Substitutions in a minibinder directed at a CDI immunity protein

The target was a CDI immunity protein domain-containing protein from Pseudomonadota.

Target sequence: MDFAITLENRLFPVQAFFNAMPARSFLEALKNVAKGIGAGFNDAVCEFPDELDEDEEKFTGVKFYIFNEELIVSNADFVMHLKDVCRLYTQTNPDDSARVKQALDDVISKLDVKQRA

Starting binder sequence: SENKELLEAMIKYVEMAIEIISDEELKEELAEILERLKEKLENGEYEIETLRAIFREIQNIANESDDVIVLENEDEEFRRVWRRIRRLLRQQ

Folding the sequences together gives this model.
């Protein structure tokens, strides 16, 4: 990305994933996430339960890993981080604002994340 | 045998990537790696750390091409091969 995020040390796999993502890949990756499809950039990977084969160990949430470091975050925490990344992306790519908003809404709907008033 | 399965899946991945990548330099880099993988298969060389390093090389090249991201979304077989490689690498 044209910007870097900084998260807590325990969230390094999440930080590594978004920082490794090329800006030109963001909209397509976001559309994929709305379908439950992850991505990988360098050694940083994001996976969703929807991608699992029948013989794979099931998990709830969103899985991030880099090298040997693995982390599963809740759908709500993922959406929280994704909203921050979307905001930063839109600041540097304002022409994409409507497409980003639509794709983010689709992700929130897909992951069934409650939006509290 | 699991390591042989991994090597075979990596060969399949590279063959599919070469078919769709438009950048001739990236295709040439992958073609050289493909020849290395085929030689290892013929010689029965399945050392996991070697295969892990080669897959990292493949991923670095593939991530320079937008064509691979498109294929992951539009070709179920390609994505399945990619996920199988990652699963086999993680089981080691």
């Amino acid at each position: 990305m044209d910007f870097a995020i900084t998260l807590e040390n325990r969230l390094f796999p999440v930080q590594a994933f978004f920082n490794a993502m090329p800006a030109r890949s963001f909209l397509e990756a976001l559309k994929n996430v709305a379908k439950g499809i992850g991505a990988g950039f360098n050694d940083a990977v994001c996976e969703f339960p929807d991608e699992l084969d029948e013989d794979e160990e099931k998990f709830t949430g969103v899985k991030f890993y880099i090298f040997n470091e693995e982390l599963i975050v809740s759908n709500a925490d993922f959406v929280m981080h994704l909203k921050d990344v979307c905001r930063l992306y839109t600041q540097t790519n304002p022409d994409d604002s409507a497409r980003v908003k639509q794709a983010l809404d689709d992700v929130i709907s897909k992951l069934d994340v409650k939006q509290r008033a | 045998s699991e390591n042989k399965e991994l090597l075979e899946a990596m060969i399949k991945y590279v063959e599919m990537a070469i078919e769709i990548i438009s950048d001739e330099e990236l295709k040439e880099e992958l073609a050289e790696i493909l020849e290395r993988l085929k030689e290892k298969l013929e010689n029965g060389e399945y050392e996991i750390e070697t295969l892990r390093a080669i897959f990292r090389e493949i991923q670095n090249i593939a991530n320079e091409s937008d064509d691979v991201i498109v294929l992951e979304n539009e070709d179920e077989e390609f994505r399945r091969v990619w996920r199988r490689i990652r699963r086999l690498l993680r089981q080691q």

All structures and outcomes described here were computational predictions, and none was verified experimentally.

The W82K mutant was predicted to bind about as well as the starting design. Binder Trp82, in helix 5, lay against target Ala39 and Gly40, whereas lysine hydrogen-bonded to the Gly40 backbone. The salt bridge from binder Arg79 to target Glu51 was also lost. The new polar contact may have offset these losses, and the starting design remained the parent sequence.

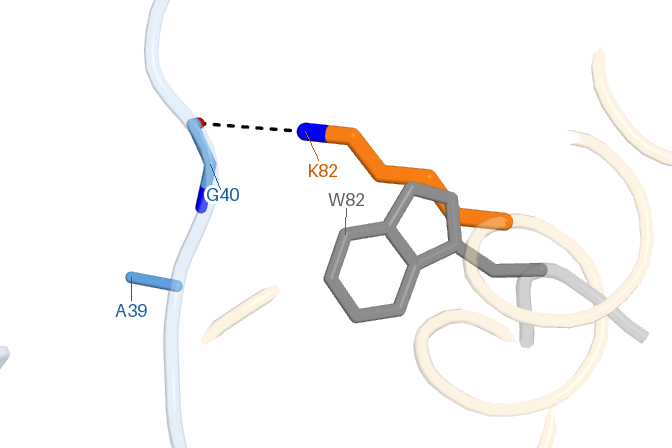
W82K near target Ala39 and Gly40, with the old side chain in gray, the new one in orange and target residues in blue. Throughout, dashed lines are the polar contacts of just the one model drawn; the description keeps to bonds found in a majority of the models.

Predicted binding after N63Q and R79Q was weaker. Binder Asn63, in helix 3, had only grazed the target, while Arg79, in helix 5, had rested on target Ile37 and paired with Glu51. The mutant could not be placed reliably on the target, and the effects of its substitutions could not be separated.

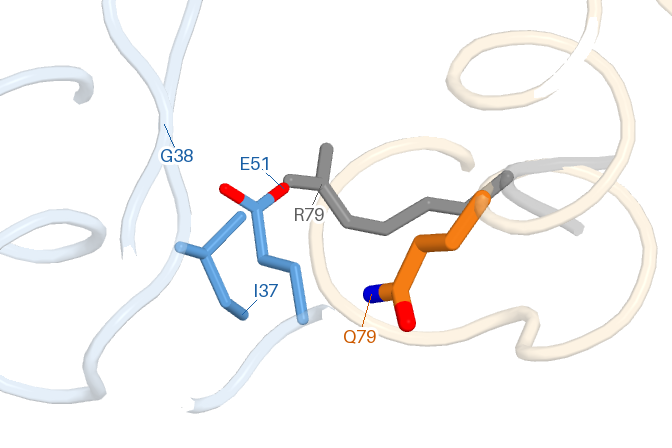
R79Q with target Ile37, Gly38 and Glu51.

Together, R56K and R79Q were predicted to disfavor binding. Binder Arg56, in helix 3, had formed a salt bridge with target Asp43, and lysine preserved that charge with a shorter reach. Again, no dependable binding mode emerged. Removal of the positive charge at position 79 was a plausible common cause of both declines, but R79Q was not tested alone.

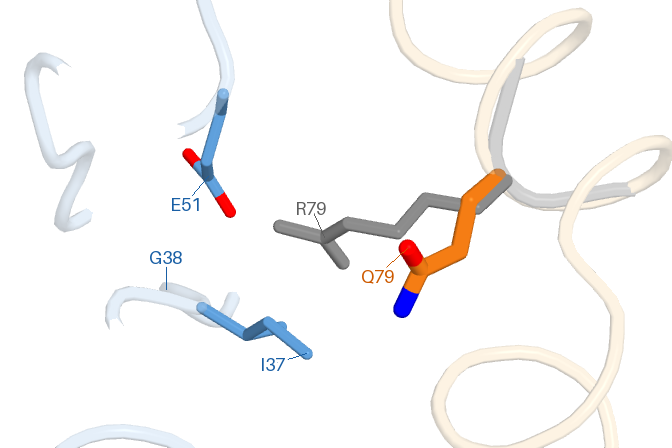
R79Q laid onto the earlier design's pose, with target Ile37, Gly38 and Glu51.

R86L was computed to be roughly affinity-neutral and was not retained. In binder helix 5, Arg86 had contacted target Val45, whereas leucine settled against Tyr65. Binder Asn73 traded its hydrogen bond with target Asn32 for one with the Gly40 backbone, and binder Arg79 left target Ile37. Position 86 thus appeared not to require a charge, consistent with the hydrophobic side chains nearby.

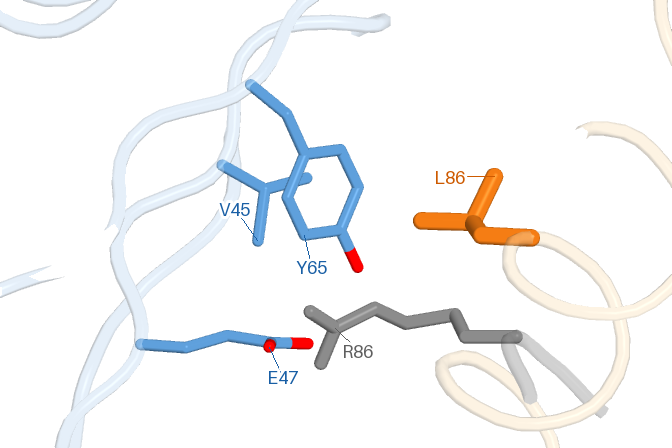
R86L with target Val45, Glu47 and Tyr65.

The E72Y mutant's engagement with the target was predicted to intensify. Binder Glu72, in helix 4, had no stable partner, but tyrosine packed against target Ile37 and hydrogen-bonded to the Gly38 backbone. An aromatic ring with a hydroxyl probably suited this uncharged loop better than a carboxylate did. Binder Arg87 gained a salt bridge to target Glu47, while those from binder Asp66 and Arg79 to target Arg24 and Glu51, respectively, disappeared. This mutant became the parent sequence.

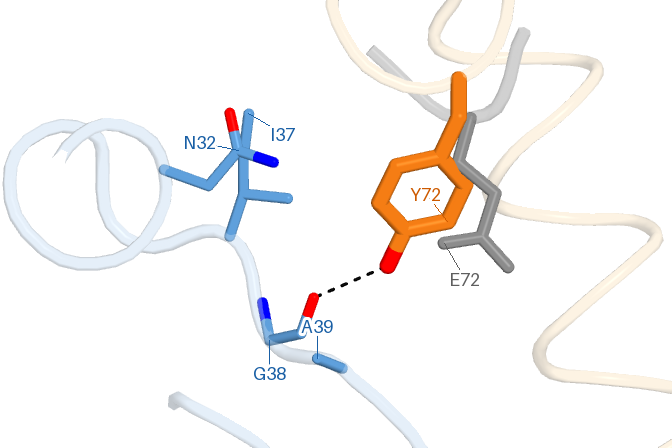
E72Y with target Asn32, Ile37, Gly38 and Ala39.

When R79F was introduced, the computed outcome for binding was a large decline. Binder Arg79 had still lain against target Ile37, whereas the mutant had no well-defined placement. Because the parent sequence already lacked the salt bridge to target Glu51, its loss could not explain the result. A rigid ring may have fitted poorly where a flexible, charged chain had been accommodated.

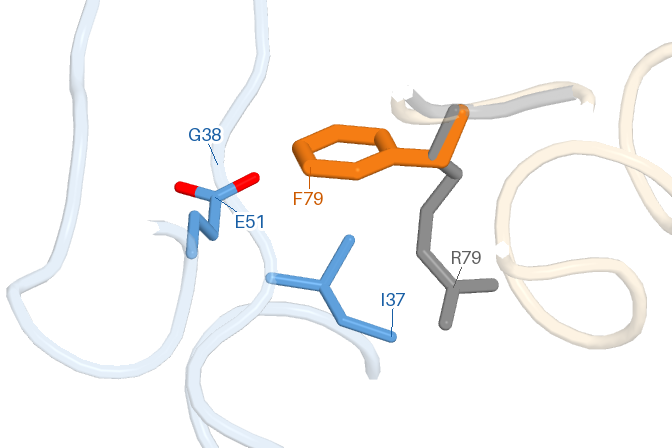
R79F laid onto the earlier design's pose, with target Ile37, Gly38 and Glu51.

In predicted binding, the R83P mutant was severely impaired. Binder Arg83 had packed against target Glu51 and hydrogen-bonded to its backbone, and no reliable complex was obtained with proline. Proline cannot donate such a bond and may also have distorted helix 5, which carried much of the interface.

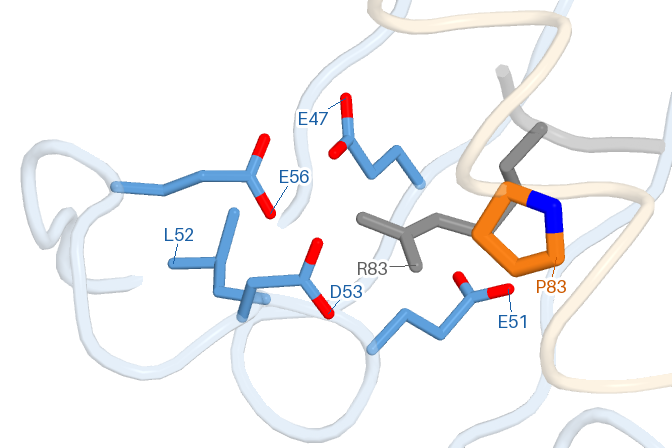
R83P with target Glu47, Glu51, Leu52, Asp53 and Glu56.

Modelled binding after R79E and R83Q was much weaker. The two binder arginines had contacted target Ile37 and Glu51, respectively, and the mutant's position on the target was uncertain. Reversing one positive charge and removing another probably made helix 5 less compatible with the acidic region around target Glu51, although neither substitution could be singled out.

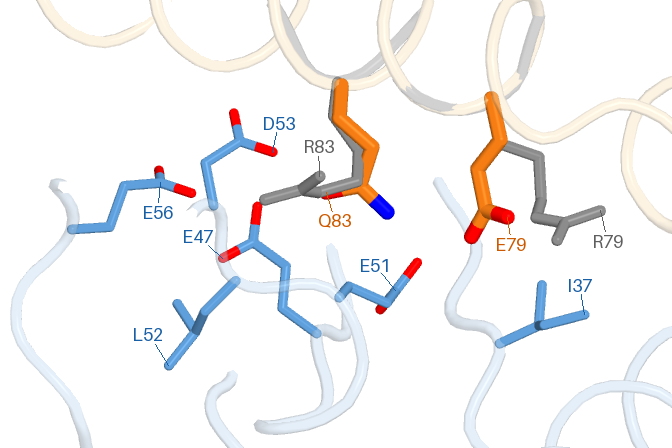
R83Q and R79E laid onto the earlier design's pose, with target Ile37, Glu47, Glu51, Leu52, Asp53 and Glu56.

R86K and R87K, both within binder helix 5, were together predicted to favor binding. In the parent sequence, Arg86 touched target Gly40 and Val45 and hydrogen-bonded to the Gly40 and Asn42 backbones, and lysine kept only the Asn42 and Val45 contacts. Binder Lys87 retained the salt bridge to target Glu47 but not that to Glu56, while binder Arg83 gained one to Glu47. That new pairing may have helped, but the contacts did not clearly explain the improvement. Both substitutions were carried forward.

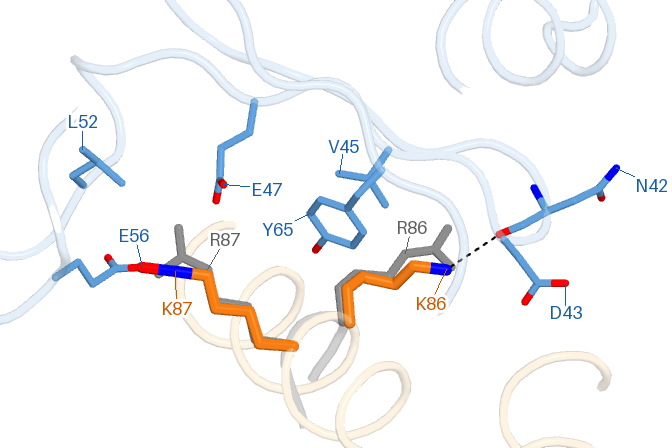
R86K and R87K with target Asn42, Asp43, Val45, Glu47, Leu52, Glu56 and Tyr65.

The combination of R80K and R90Y was computed to be strongly affinity-reducing. In binder helix 5, Arg80 had formed a salt bridge with target Asp53, which lysine scarcely reached. Binder Arg90 had lain against target Tyr65 and Phe67, hydrogen-bonded to the Phe67 backbone and paired with Glu70. Tyrosine kept only the Phe67 packing and added a hydrogen bond to target Asp43. Elsewhere, binder Tyr72 shifted from target Ile37 to Ala39, and binder Asp66 regained target Arg24. The lost interactions probably outweighed the new ones, though each substitution's share was unresolved.

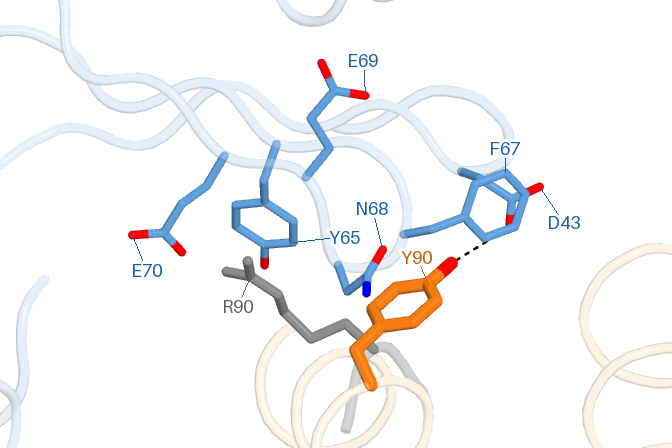
R90Y with target Asp43, Tyr65, Phe67, Asn68, Glu69 and Glu70.

With Y72E and R83Y, engagement with the target was predicted to fade sharply, and no trustworthy binding mode was found. The first substitution removed the binder tyrosine that had contacted target Ile37 and Gly38. The second removed an arginine that had bridged target Glu47 and Glu56 and bonded to the Glu51 backbone. A neutral ring could not replace those ion pairs, but either loss may have contributed.

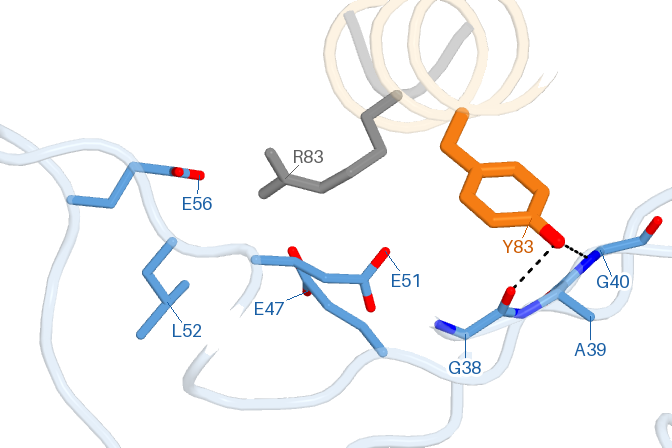
R83Y with target Gly38, Ala39, Gly40, Glu47, Glu51, Leu52 and Glu56.

When W82K and K86F were introduced, the predicted outcome for binding was an improvement. Binder Lys82 again exchanged tryptophan's packing for a hydrogen bond to the target Gly40 backbone. Binder Phe86 gave up lysine's bond to the target Asn42 backbone but spread across Gly40, Asp43 and Val45, while Arg56 and Gln59 of binder helix 3 gained contacts with target Asn42. Binder Tyr72, Arg80 and Arg90 lost side-chain contacts with target Ile37, Asp53 and Phe67, respectively. W82K had been neutral alone, which suggested a benefit from the phenylalanine ring, although that test used a different background. Both substitutions entered the parent sequence.

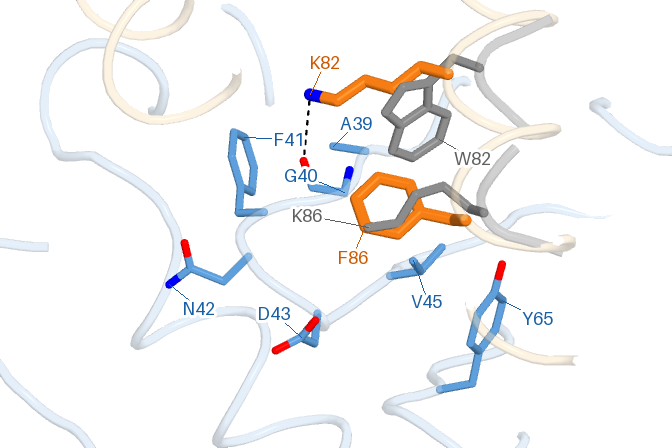
K86F and W82K with target Ala39, Gly40, Phe41, Asn42, Asp43, Val45 and Tyr65.

The mutant carrying R52K and E64N in helix 3 was impaired in predicted binding. Binder Lys52 rested on target Phe67 as arginine had, and Asn64 made a backbone hydrogen bond to target Arg24, which glutamate had only brushed. Binder Arg90 also recovered its packing against target Phe67. These contacts did not account for the decline.

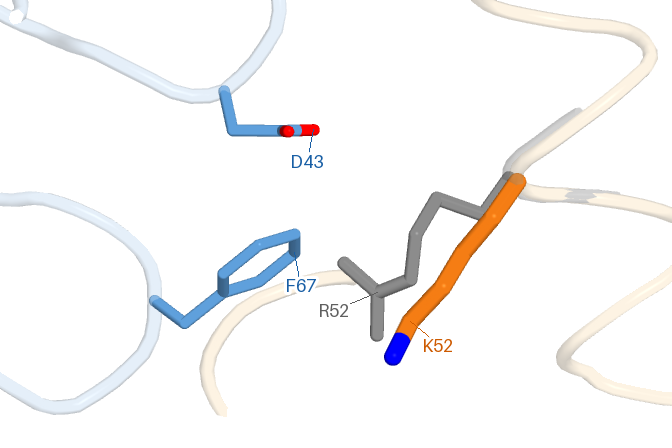
R52K with target Asp43 and Phe67.

Computed binding after Y72K was far weaker. Binder Tyr72 had hydrogen-bonded to the target Gly38 backbone, whereas lysine found no lasting contact. Glutamate had been similarly disengaged here, suggesting that this site favored the shape and hydroxyl of tyrosine over a flexible side chain of either charge.

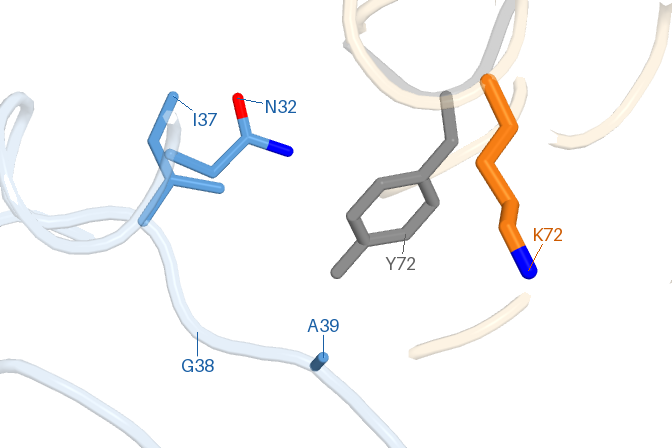
Y72K with target Asn32, Ile37, Gly38 and Ala39.

N73S, within binder helix 4, was predicted to favor binding. Serine preserved asparagine's hydrogen bonds to target Glu28 and Asn32, while its packing moved from Asn32 to Glu28. The neighboring binder Tyr72 gained contact with target Ala39. The smaller polar side chain may have let this helix sit more snugly, and the substitution was retained.

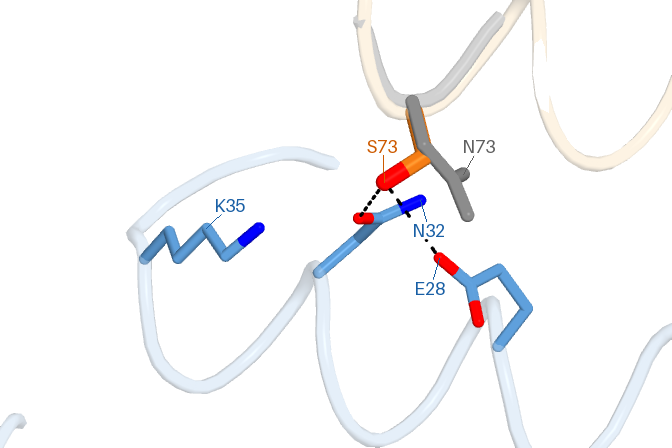
N73S with target Glu28, Asn32 and Lys35.

R90K was predicted to be about affinity-neutral. Like binder Arg90, lysine lay against target Tyr65 and paired with Glu70, but it lacked the hydrogen bond to the Phe67 backbone. A long, positively charged side chain therefore appeared sufficient, and the parent sequence was left unchanged.

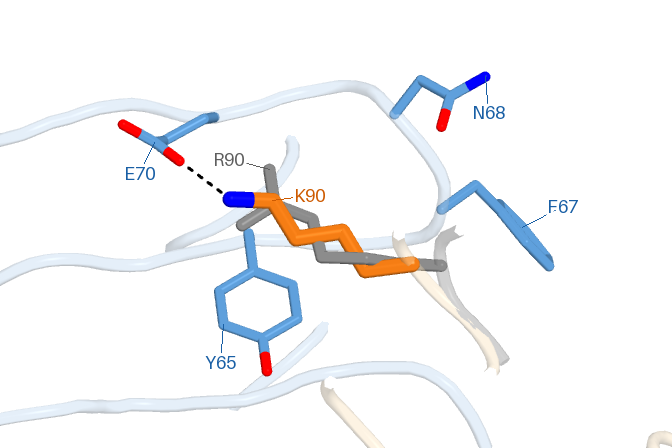
R90K with target Tyr65, Phe67, Asn68 and Glu70.

The best design differed from the start by E72Y, N73S, W82K, R86F and R87K. It was predicted to bind far better than the starting design, with a confidently modelled interface.

Final binder sequence: SENKELLEAMIKYVEMAIEIISDEELKEELAEILERLKEKLENGEYEIETLRAIFREIQNIANESDDVIVLYSEDEEFRRVKRRIFKLLRQQ

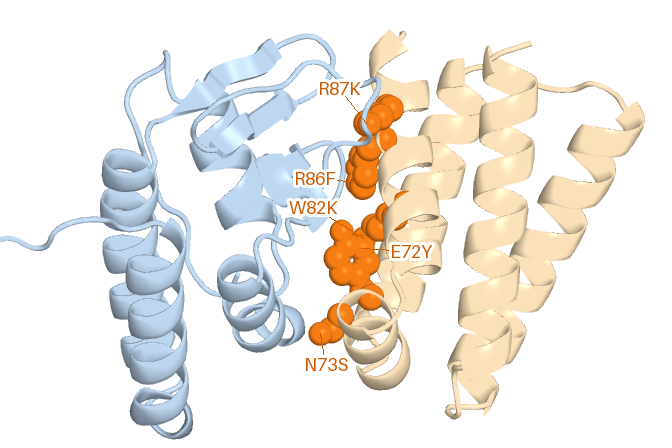
The whole final complex, with the target in pale blue, the binder in pale orange and side chains that differ from the start as orange spheres.

Overall, the predictions favored an interface carried by binder helices 4 and 5. In helix 4, they favored tyrosine at position 72, against target Gly38 and Ala39, and a small hydrogen-bonding residue at 73, against Glu28 and Asn32. In helix 5, they favored arginine at 79 beside target Ile37, arginine at 83 and lysine at 87 facing the acidic region of Glu47, Glu51 and Glu56, and either arginine or lysine at 90 for Tyr65 and Glu70. Phenylalanine at 86, over target Val45, was favored in combination with lysine at 82. Binder helix 3 added contacts from Arg52 to target Phe67 and from Arg56 and Gln59 to the loop containing Asn42 and Asp43.

The predictions disfavored a charged residue at binder position 72, phenylalanine at 79 and proline at 83. Paired substitutions that removed positive charge from 79, 83 or 90 also fared poorly, as did R52K with E64N.